The target was a DUF3958 domain-containing protein from Enterococcus.

Target sequence: MEKEELLAEYERKISNNEQRLERLSKEKQQLKQCMYYLEMDMRKSFREIQQFTEELVSQGSQVARWEQNENEGKSTYFTQLVENQQHQLDQEYLKGVIKLEEERTELQKERNKRWD

Starting minibinder sequence: EDFDEFVKGSEETRELGELMNDFKDDLLDIKDDSDDDDAKEKAEELVKKAEEAQQKFSDRLNQ

In silico complex, binder last:
């Protein structure tokens, strides 16, 4: 009787762990999609700014010429930031998966110790 | 669940926000320097688009 309740408790904990793994995967995908759309929106903005700046440079604007030079560097820096953040997201996801899988393995070992 | 908090607190997220603010400041410099009303209006339009992109990012992180 106590043994059956203890085994059921371990099965609930294992099921909860598996749900957390599934939720972690879904959250990662949703955030990656959000970052993708943010990147696309900002790249579109950069292209529009660059086109506007080029038009003003052709009209003789010195402020636009200075900004044109800075915009090239800012676009490169933006790409590096997005790539770094994507890399860090992948690393954080992997850490979460490893942690949850280790917890599940320990729960399975403890459950198995209760079998006769 | 850690991902939204991780992104909101990351160095890259803060730097992306500062970079967008730098773009907005540069557009406002162009607006203030220009004598062309169409160029001023376009600069303001691009500032608004940058602000919308920043707001979309903030809204996603607070979901």
């Amino acid at each position: 009787m106590e043994k059956e309740e203890l085994l059921a408790e371990y099965e609930r904990k294992i099921s909860n762990n598996e749900q957390r793994l599934e939720r972690l995967s879904k959250e990662k995908q949703q955030l990656k999609q959000c970052m993708y759309y943010l990147e696309m929106d900002m790249r579109k903005s950069f292209r529009e700014i660059q086109q506007f700046t080029e038009e003003l440079v052709s009209q003789g604007s010195q402020v636009a010429r200075w900004e044109q030079n800075e915009n090239e560097g800012k676009s490169t820096y933006f790409t590096q930031l997005v790539e770094n953040q994507q890399h860090q997201l992948d690393q954080e996801y992997l850490k979460g998966v490893i942690k949850l899988e280790e917890e599940r393995t320990e729960l399975q070992k403890e459950r198995n110790k209760r079998w006769d | 669940e850690d991902f939204d908090e991780f992104v909101k607190g990351s160095e890259e997220t803060r730097e992306l926000g500062e970079l967008m603010n730098d773009f907005k400041d540069d557009l406002l410099d162009i607006k203030d320097d220009s004598d062309d009303d169409d160029a001023k209006e376009k600069a303001e339009e691009l500032v608004k688009k940058a602000e919308e992109a920043q707001q979309k990012f903030s809204d996603r992180l607070n979901q």

All complexes of binder and target were modeled, and the binding outcomes drawn from them are predictions rather than measurements.

In the first trial, the Asp22Tyr variant's affinity was estimated to be close to that of the starting binder. Asp22, in the binder's second helix, only grazed target Lys74. The tyrosine rested against that lysine, but binder Leu19 lost touch with it, and contacts elsewhere shifted in both directions. These changes may have canceled out. The starting binder remained the parent sequence, the best design so far and the basis for the next replacement.

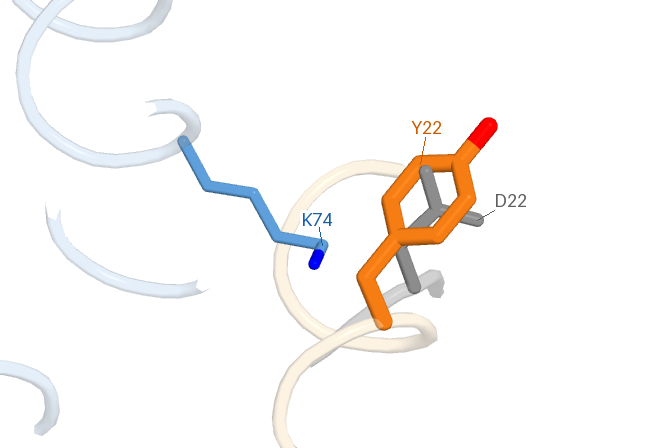
Asp22Tyr beside target Lys74, with the old side chain in gray, the new one in orange and target residues in blue. The close-ups each come from a single predicted structure, whose polar contacts are dashed; the text goes by what most predictions agree on, which may be fewer bonds.

When Thr13Val was introduced into the parent sequence, predicted binding improved. Thr13, early in the second helix, had formed a hydrogen bond with target Gln85, whereas valine made a nonpolar contact with the same residue. The two side chains have nearly the same shape, with a methyl group in place of a hydroxyl, so the site may have suited a nonpolar surface better than a polar one. Val13 was carried forward.

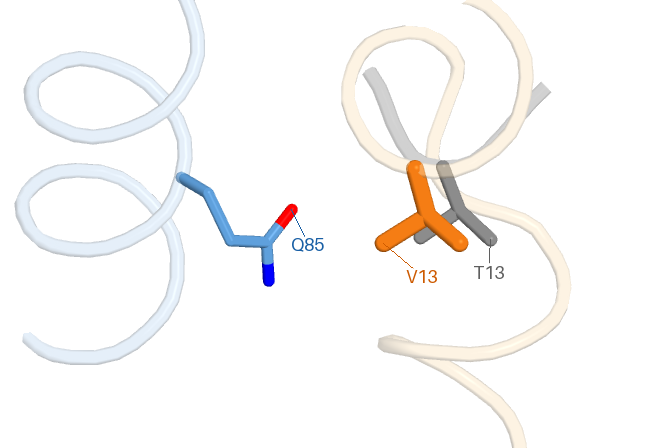
Thr13Val beside target Gln85.

In comparison to the parent sequence, the binder carrying Asp4Trp showed a gain in computed affinity. Asp4, in the first helix, scarcely reached target Leu31, while the indole lay against target Gln30, Leu31 and Cys34. Either the added contact or the removal of a negative charge could have been responsible, and this comparison alone could not separate them. Trp4 entered the parent sequence.

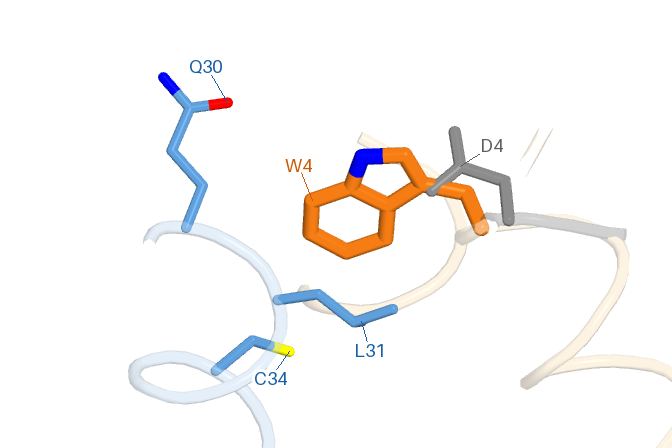
Asp4Trp with target Gln30, Leu31 and Cys34.

Leu46Tyr was predicted to render the binder less potent than the parent sequence. From the third helix, Leu46 fitted against target Glu48, Ile49 and Phe52. Tyrosine still met Glu48 and Phe52 but lost Ile49, suggesting that a long, flat ring could not follow the surface as a branched aliphatic side chain did. Leu46 was retained.

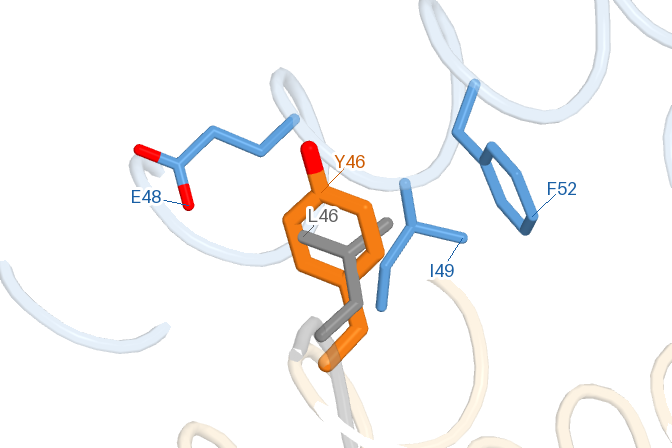
Leu46Tyr with target Glu48, Ile49 and Phe52.

For the binder carrying Glu12Tyr, modeled association was disfavored relative to the parent sequence. Glu12, near the start of the second helix, lay along target Leu81, Asn84 and Gln85. Tyrosine left Asn84 and reached the target's nonpolar Leu38 and Val82. Meanwhile, binder Ser10 lost its hydrogen bond to target Gln85, and binder Leu16 parted from target Leu81. The ring appeared to have gained its contacts at its neighbors' expense, and the replacement was dropped.

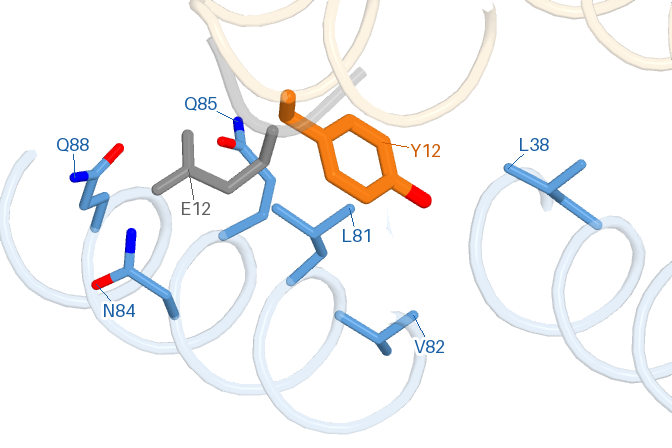
Glu12Tyr with target Leu38, Leu81, Val82, Asn84, Gln85 and Gln88.

The Glu11Asp variant's affinity was estimated to be similar to that of the parent sequence. At this second-helix position, neither side chain made a lasting contact with the target. Shortening the residue while preserving its charge presumably left the binding surface much as it was. Glu11 stayed.

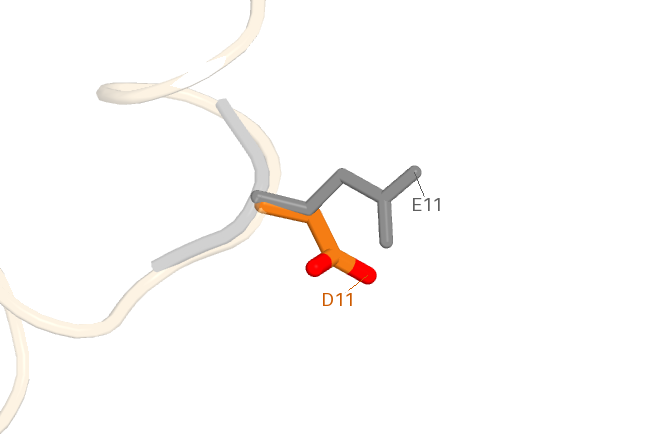
Glu11Asp, with no target residue near enough to be drawn.

With Phe3Leu introduced into the parent sequence, binding was predicted to strengthen. Phe3, in the first helix, sat among target Leu24, Glu27, Lys28, Leu89, Glu92 and Tyr93. Leucine kept these partners and added a backbone hydrogen bond to Glu27. The smaller side chain may have let this end of the helix settle more comfortably, although changes elsewhere were mixed: binder Leu19 regained a contact with target Tyr77, for example, while binder Asp2 came near the like charge of target Glu27. Leu3 was adopted.

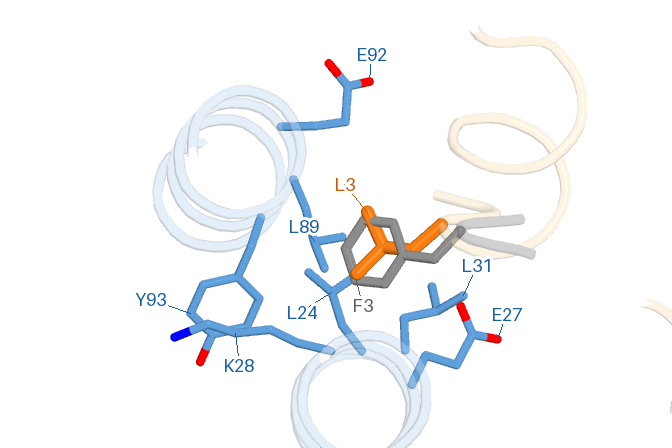
Phe3Leu among target Leu24, Glu27, Lys28, Leu31, Leu89, Glu92 and Tyr93.

Compared with the parent sequence, the binder carrying Glu15Tyr showed essentially no change in predicted affinity. Glu15, in the second helix, formed a hydrogen bond with target Tyr77 and leaned on target Leu81. Tyrosine preserved only the Leu81 contact. Either the hydrogen bond contributed little or the ring made up for its loss. The replacement was not kept.

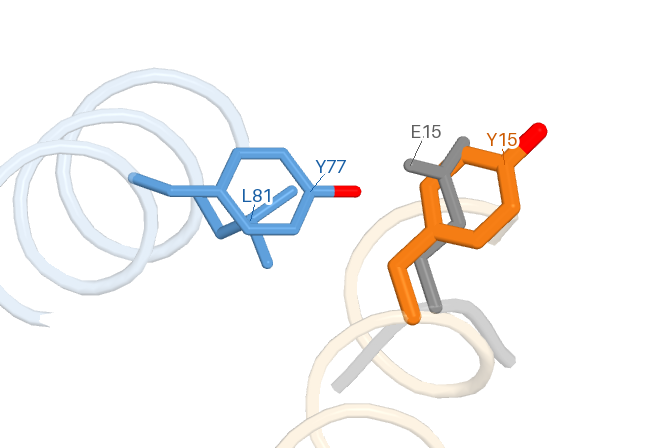
Glu15Tyr with target Tyr77 and Leu81.

Val7Met left the binder about as potent as the parent sequence in the predictions. Val7, in the first helix, touched target Leu31 and Gln85, and methionine extended that reach to target Met35 and Leu89. The cost of ordering a longer, more flexible side chain may have offset the additional nonpolar contact. Val7 remained in place.

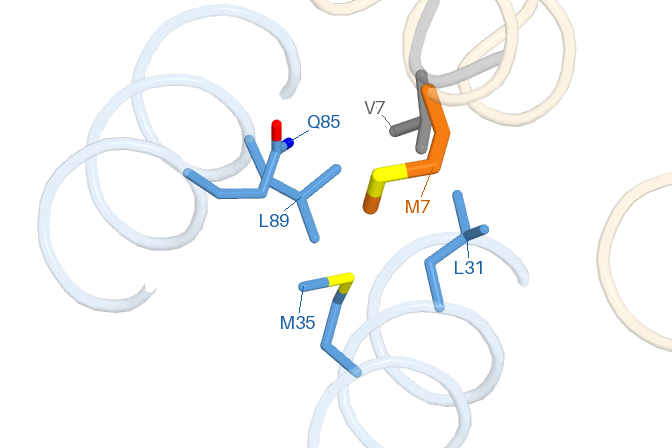
Val7Met with target Leu31, Met35, Gln85 and Leu89.

For the binder carrying Leu16Phe, computed association was on par with the parent sequence. Leu16, in the second helix, rested on target Phe78 and Leu81. Phenylalanine kept Phe78 but exchanged Leu81 for target Leu38 and Met42, while binder Leu19 lost contact with target Tyr77. This looked like a trade between comparable hydrophobic arrangements, and Leu16 was retained.

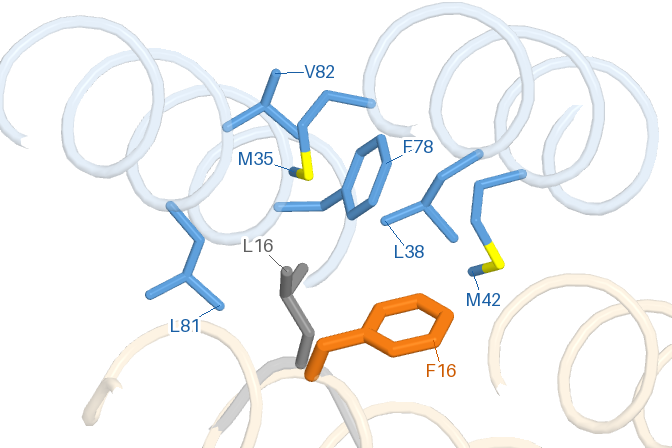
Leu16Phe with target Met35, Leu38, Met42, Phe78, Leu81 and Val82.

The Glu15Leu variant's affinity was estimated to be higher than that of the parent sequence. Leucine gave up the glutamate's hydrogen bond to target Tyr77 and stayed against target Leu81. A salt bridge between binder Arg60 and target Asp41 also disappeared, so the contacts alone did not explain the gain. Because tyrosine had removed the same charge without benefit, the advantage may have come from leucine's aliphatic shape or its greater tendency to form a helix. Leu15 was carried forward.

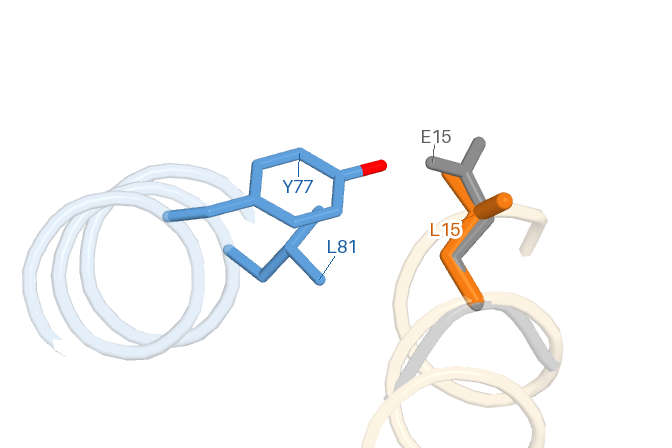
Glu15Leu with target Tyr77 and Leu81.

When Trp4Lys was introduced into the parent sequence, modeled binding was left essentially unchanged. The first-helix tryptophan had covered target Glu27, Gln30, Leu31 and Cys34. Lysine made only a backbone hydrogen bond to Glu27, while binder Phe57 and Leu61 picked up contact with target Cys34. The indole thus seemed dispensable, and the earlier gain at this position may have owed more to the removal of aspartate. Trp4 stayed in the parent sequence.

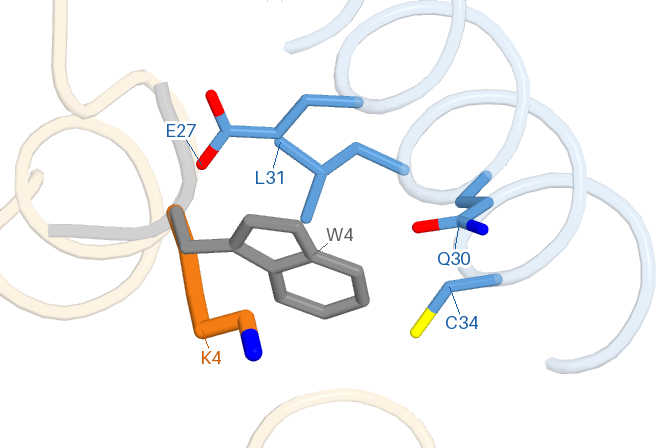
Trp4Lys with target Glu27, Gln30, Leu31 and Cys34.

Relative to the parent sequence, the binder carrying Leu46Ala showed a loss of predicted affinity. Alanine kept the leucine's contact with target Ile49 but fell short of target Glu48 and Phe52. Binder Leu27 and Ala43 also lost contact with Phe52, as though the surrounding hydrophobic cluster had loosened. Together with the tyrosine result, this suggested that the third helix needed a side chain of leucine's size and shape here. Leu46 was again retained.

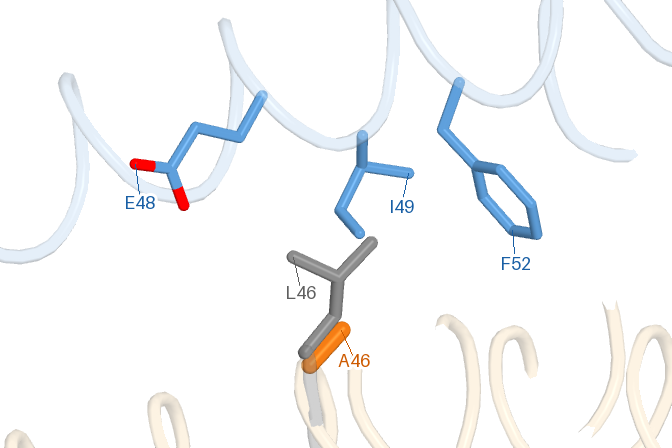
Leu46Ala with target Glu48, Ile49 and Phe52.

Trp4Ser was predicted to leave the binder about as potent as the parent sequence. Serine replaced the broad indole surface with a contact to target Leu31 and a backbone hydrogen bond to target Glu27, and binder Asp2 no longer lay close to that glutamate. Aromatic, basic and small polar residues had now performed alike at position 4. A plausible common advantage over aspartate was the absence of a negative charge near target Glu27. The parent sequence was unchanged.

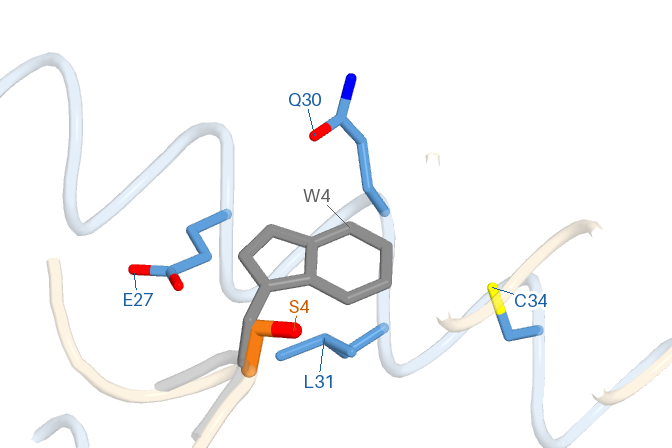
Trp4Ser with target Glu27, Gln30, Leu31 and Cys34.

For the binder carrying Glu1Trp, predicted association was level with that of the parent sequence. Glu1, in the loop at the amino terminus, formed a salt bridge with target Arg20 and touched target Leu100. Tryptophan instead spread over target Leu24, Glu92, Lys95, Gly96 and Lys99, with hydrogen bonding to Glu92 that included its backbone. The new contacts may merely have compensated for the old, or counted for little at a potentially mobile chain end. Glu1 was kept.

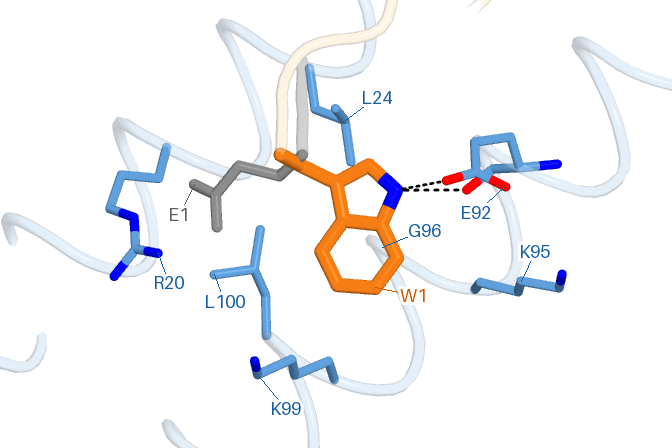
Glu1Trp with target Arg20, Leu24, Glu92, Lys95, Gly96, Lys99 and Leu100.

The Glu1Met variant's affinity was estimated to be near that of the parent sequence. Methionine gave up the glutamate's contacts with target Arg20 and Leu100 and lay against target Leu24, Gly96 and Lys99. The similar results for glutamate, tryptophan and methionine implied that the terminal position had little chemical preference. The replacement was not adopted.

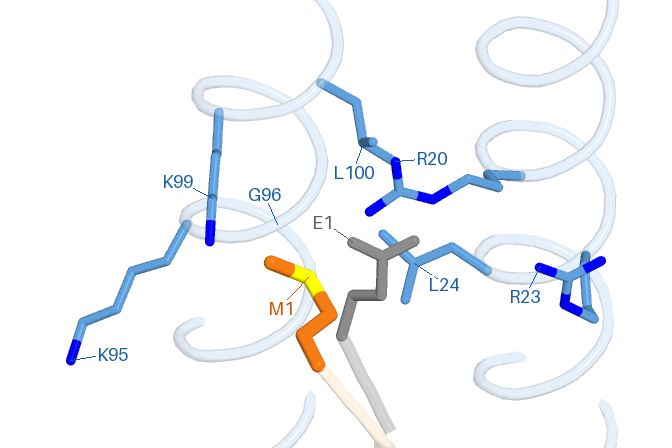
Glu1Met with target Arg20, Arg23, Leu24, Lys95, Gly96, Lys99 and Leu100.

The best design overall carried Phe3Leu + Asp4Trp + Thr13Val + Glu15Leu. It was predicted to bind far better than the starting binder, and its interface was modeled with confidence.

Final binder sequence: EDLWEFVKGSEEVRLLGELMNDFKDDLLDIKDDSDDDDAKEKAEELVKKAEEAQQKFSDRLNQ

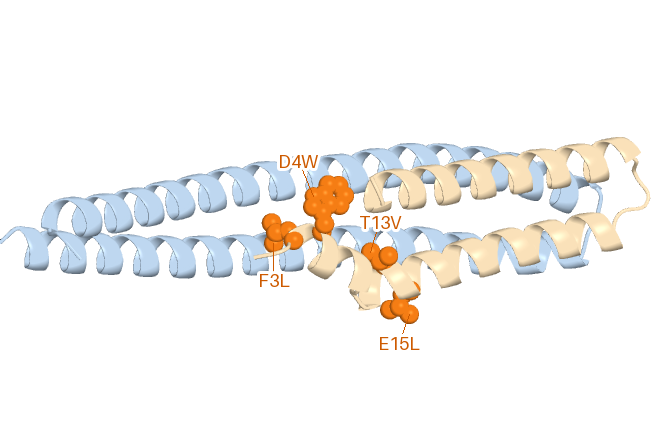
The whole final complex, with the target in pale blue, the binder in pale orange and the side chains that differ from the start as orange spheres.

The predictions favored a binder that met this target's helices with a largely nonpolar face built from side chains of moderate size. In the first helix, leucine was preferred to phenylalanine at position 3, among target Leu24, Leu89 and Tyr93, and valine sufficed at position 7. Position 4 accepted tryptophan, lysine or serine, with aspartate the residue to avoid. In the second helix, valine was preferred to threonine at position 13, and leucine to glutamate or tyrosine at position 15, beside target Leu81. Position 16 accommodated either leucine or phenylalanine against target Phe78. In the third helix, position 46 favored leucine over both a smaller and a larger residue, within a cluster around target Phe52 that included binder Leu27, Ile30 and Ala43.

Binder Leu19, Met20, Phe23 and Phe57 extended the nonpolar face, and salt bridges joined binder Asp26, Lys49 and Lys56 to target Lys74, Glu48 and Asp41, respectively, although none of these positions was varied. Positions 1, 11 and 22 were indifferent to the replacements tried. The predictions argued against tyrosine at positions 12 and 46 and against alanine at position 46, and they gave no consistent reward for simply reaching more of the target's surface.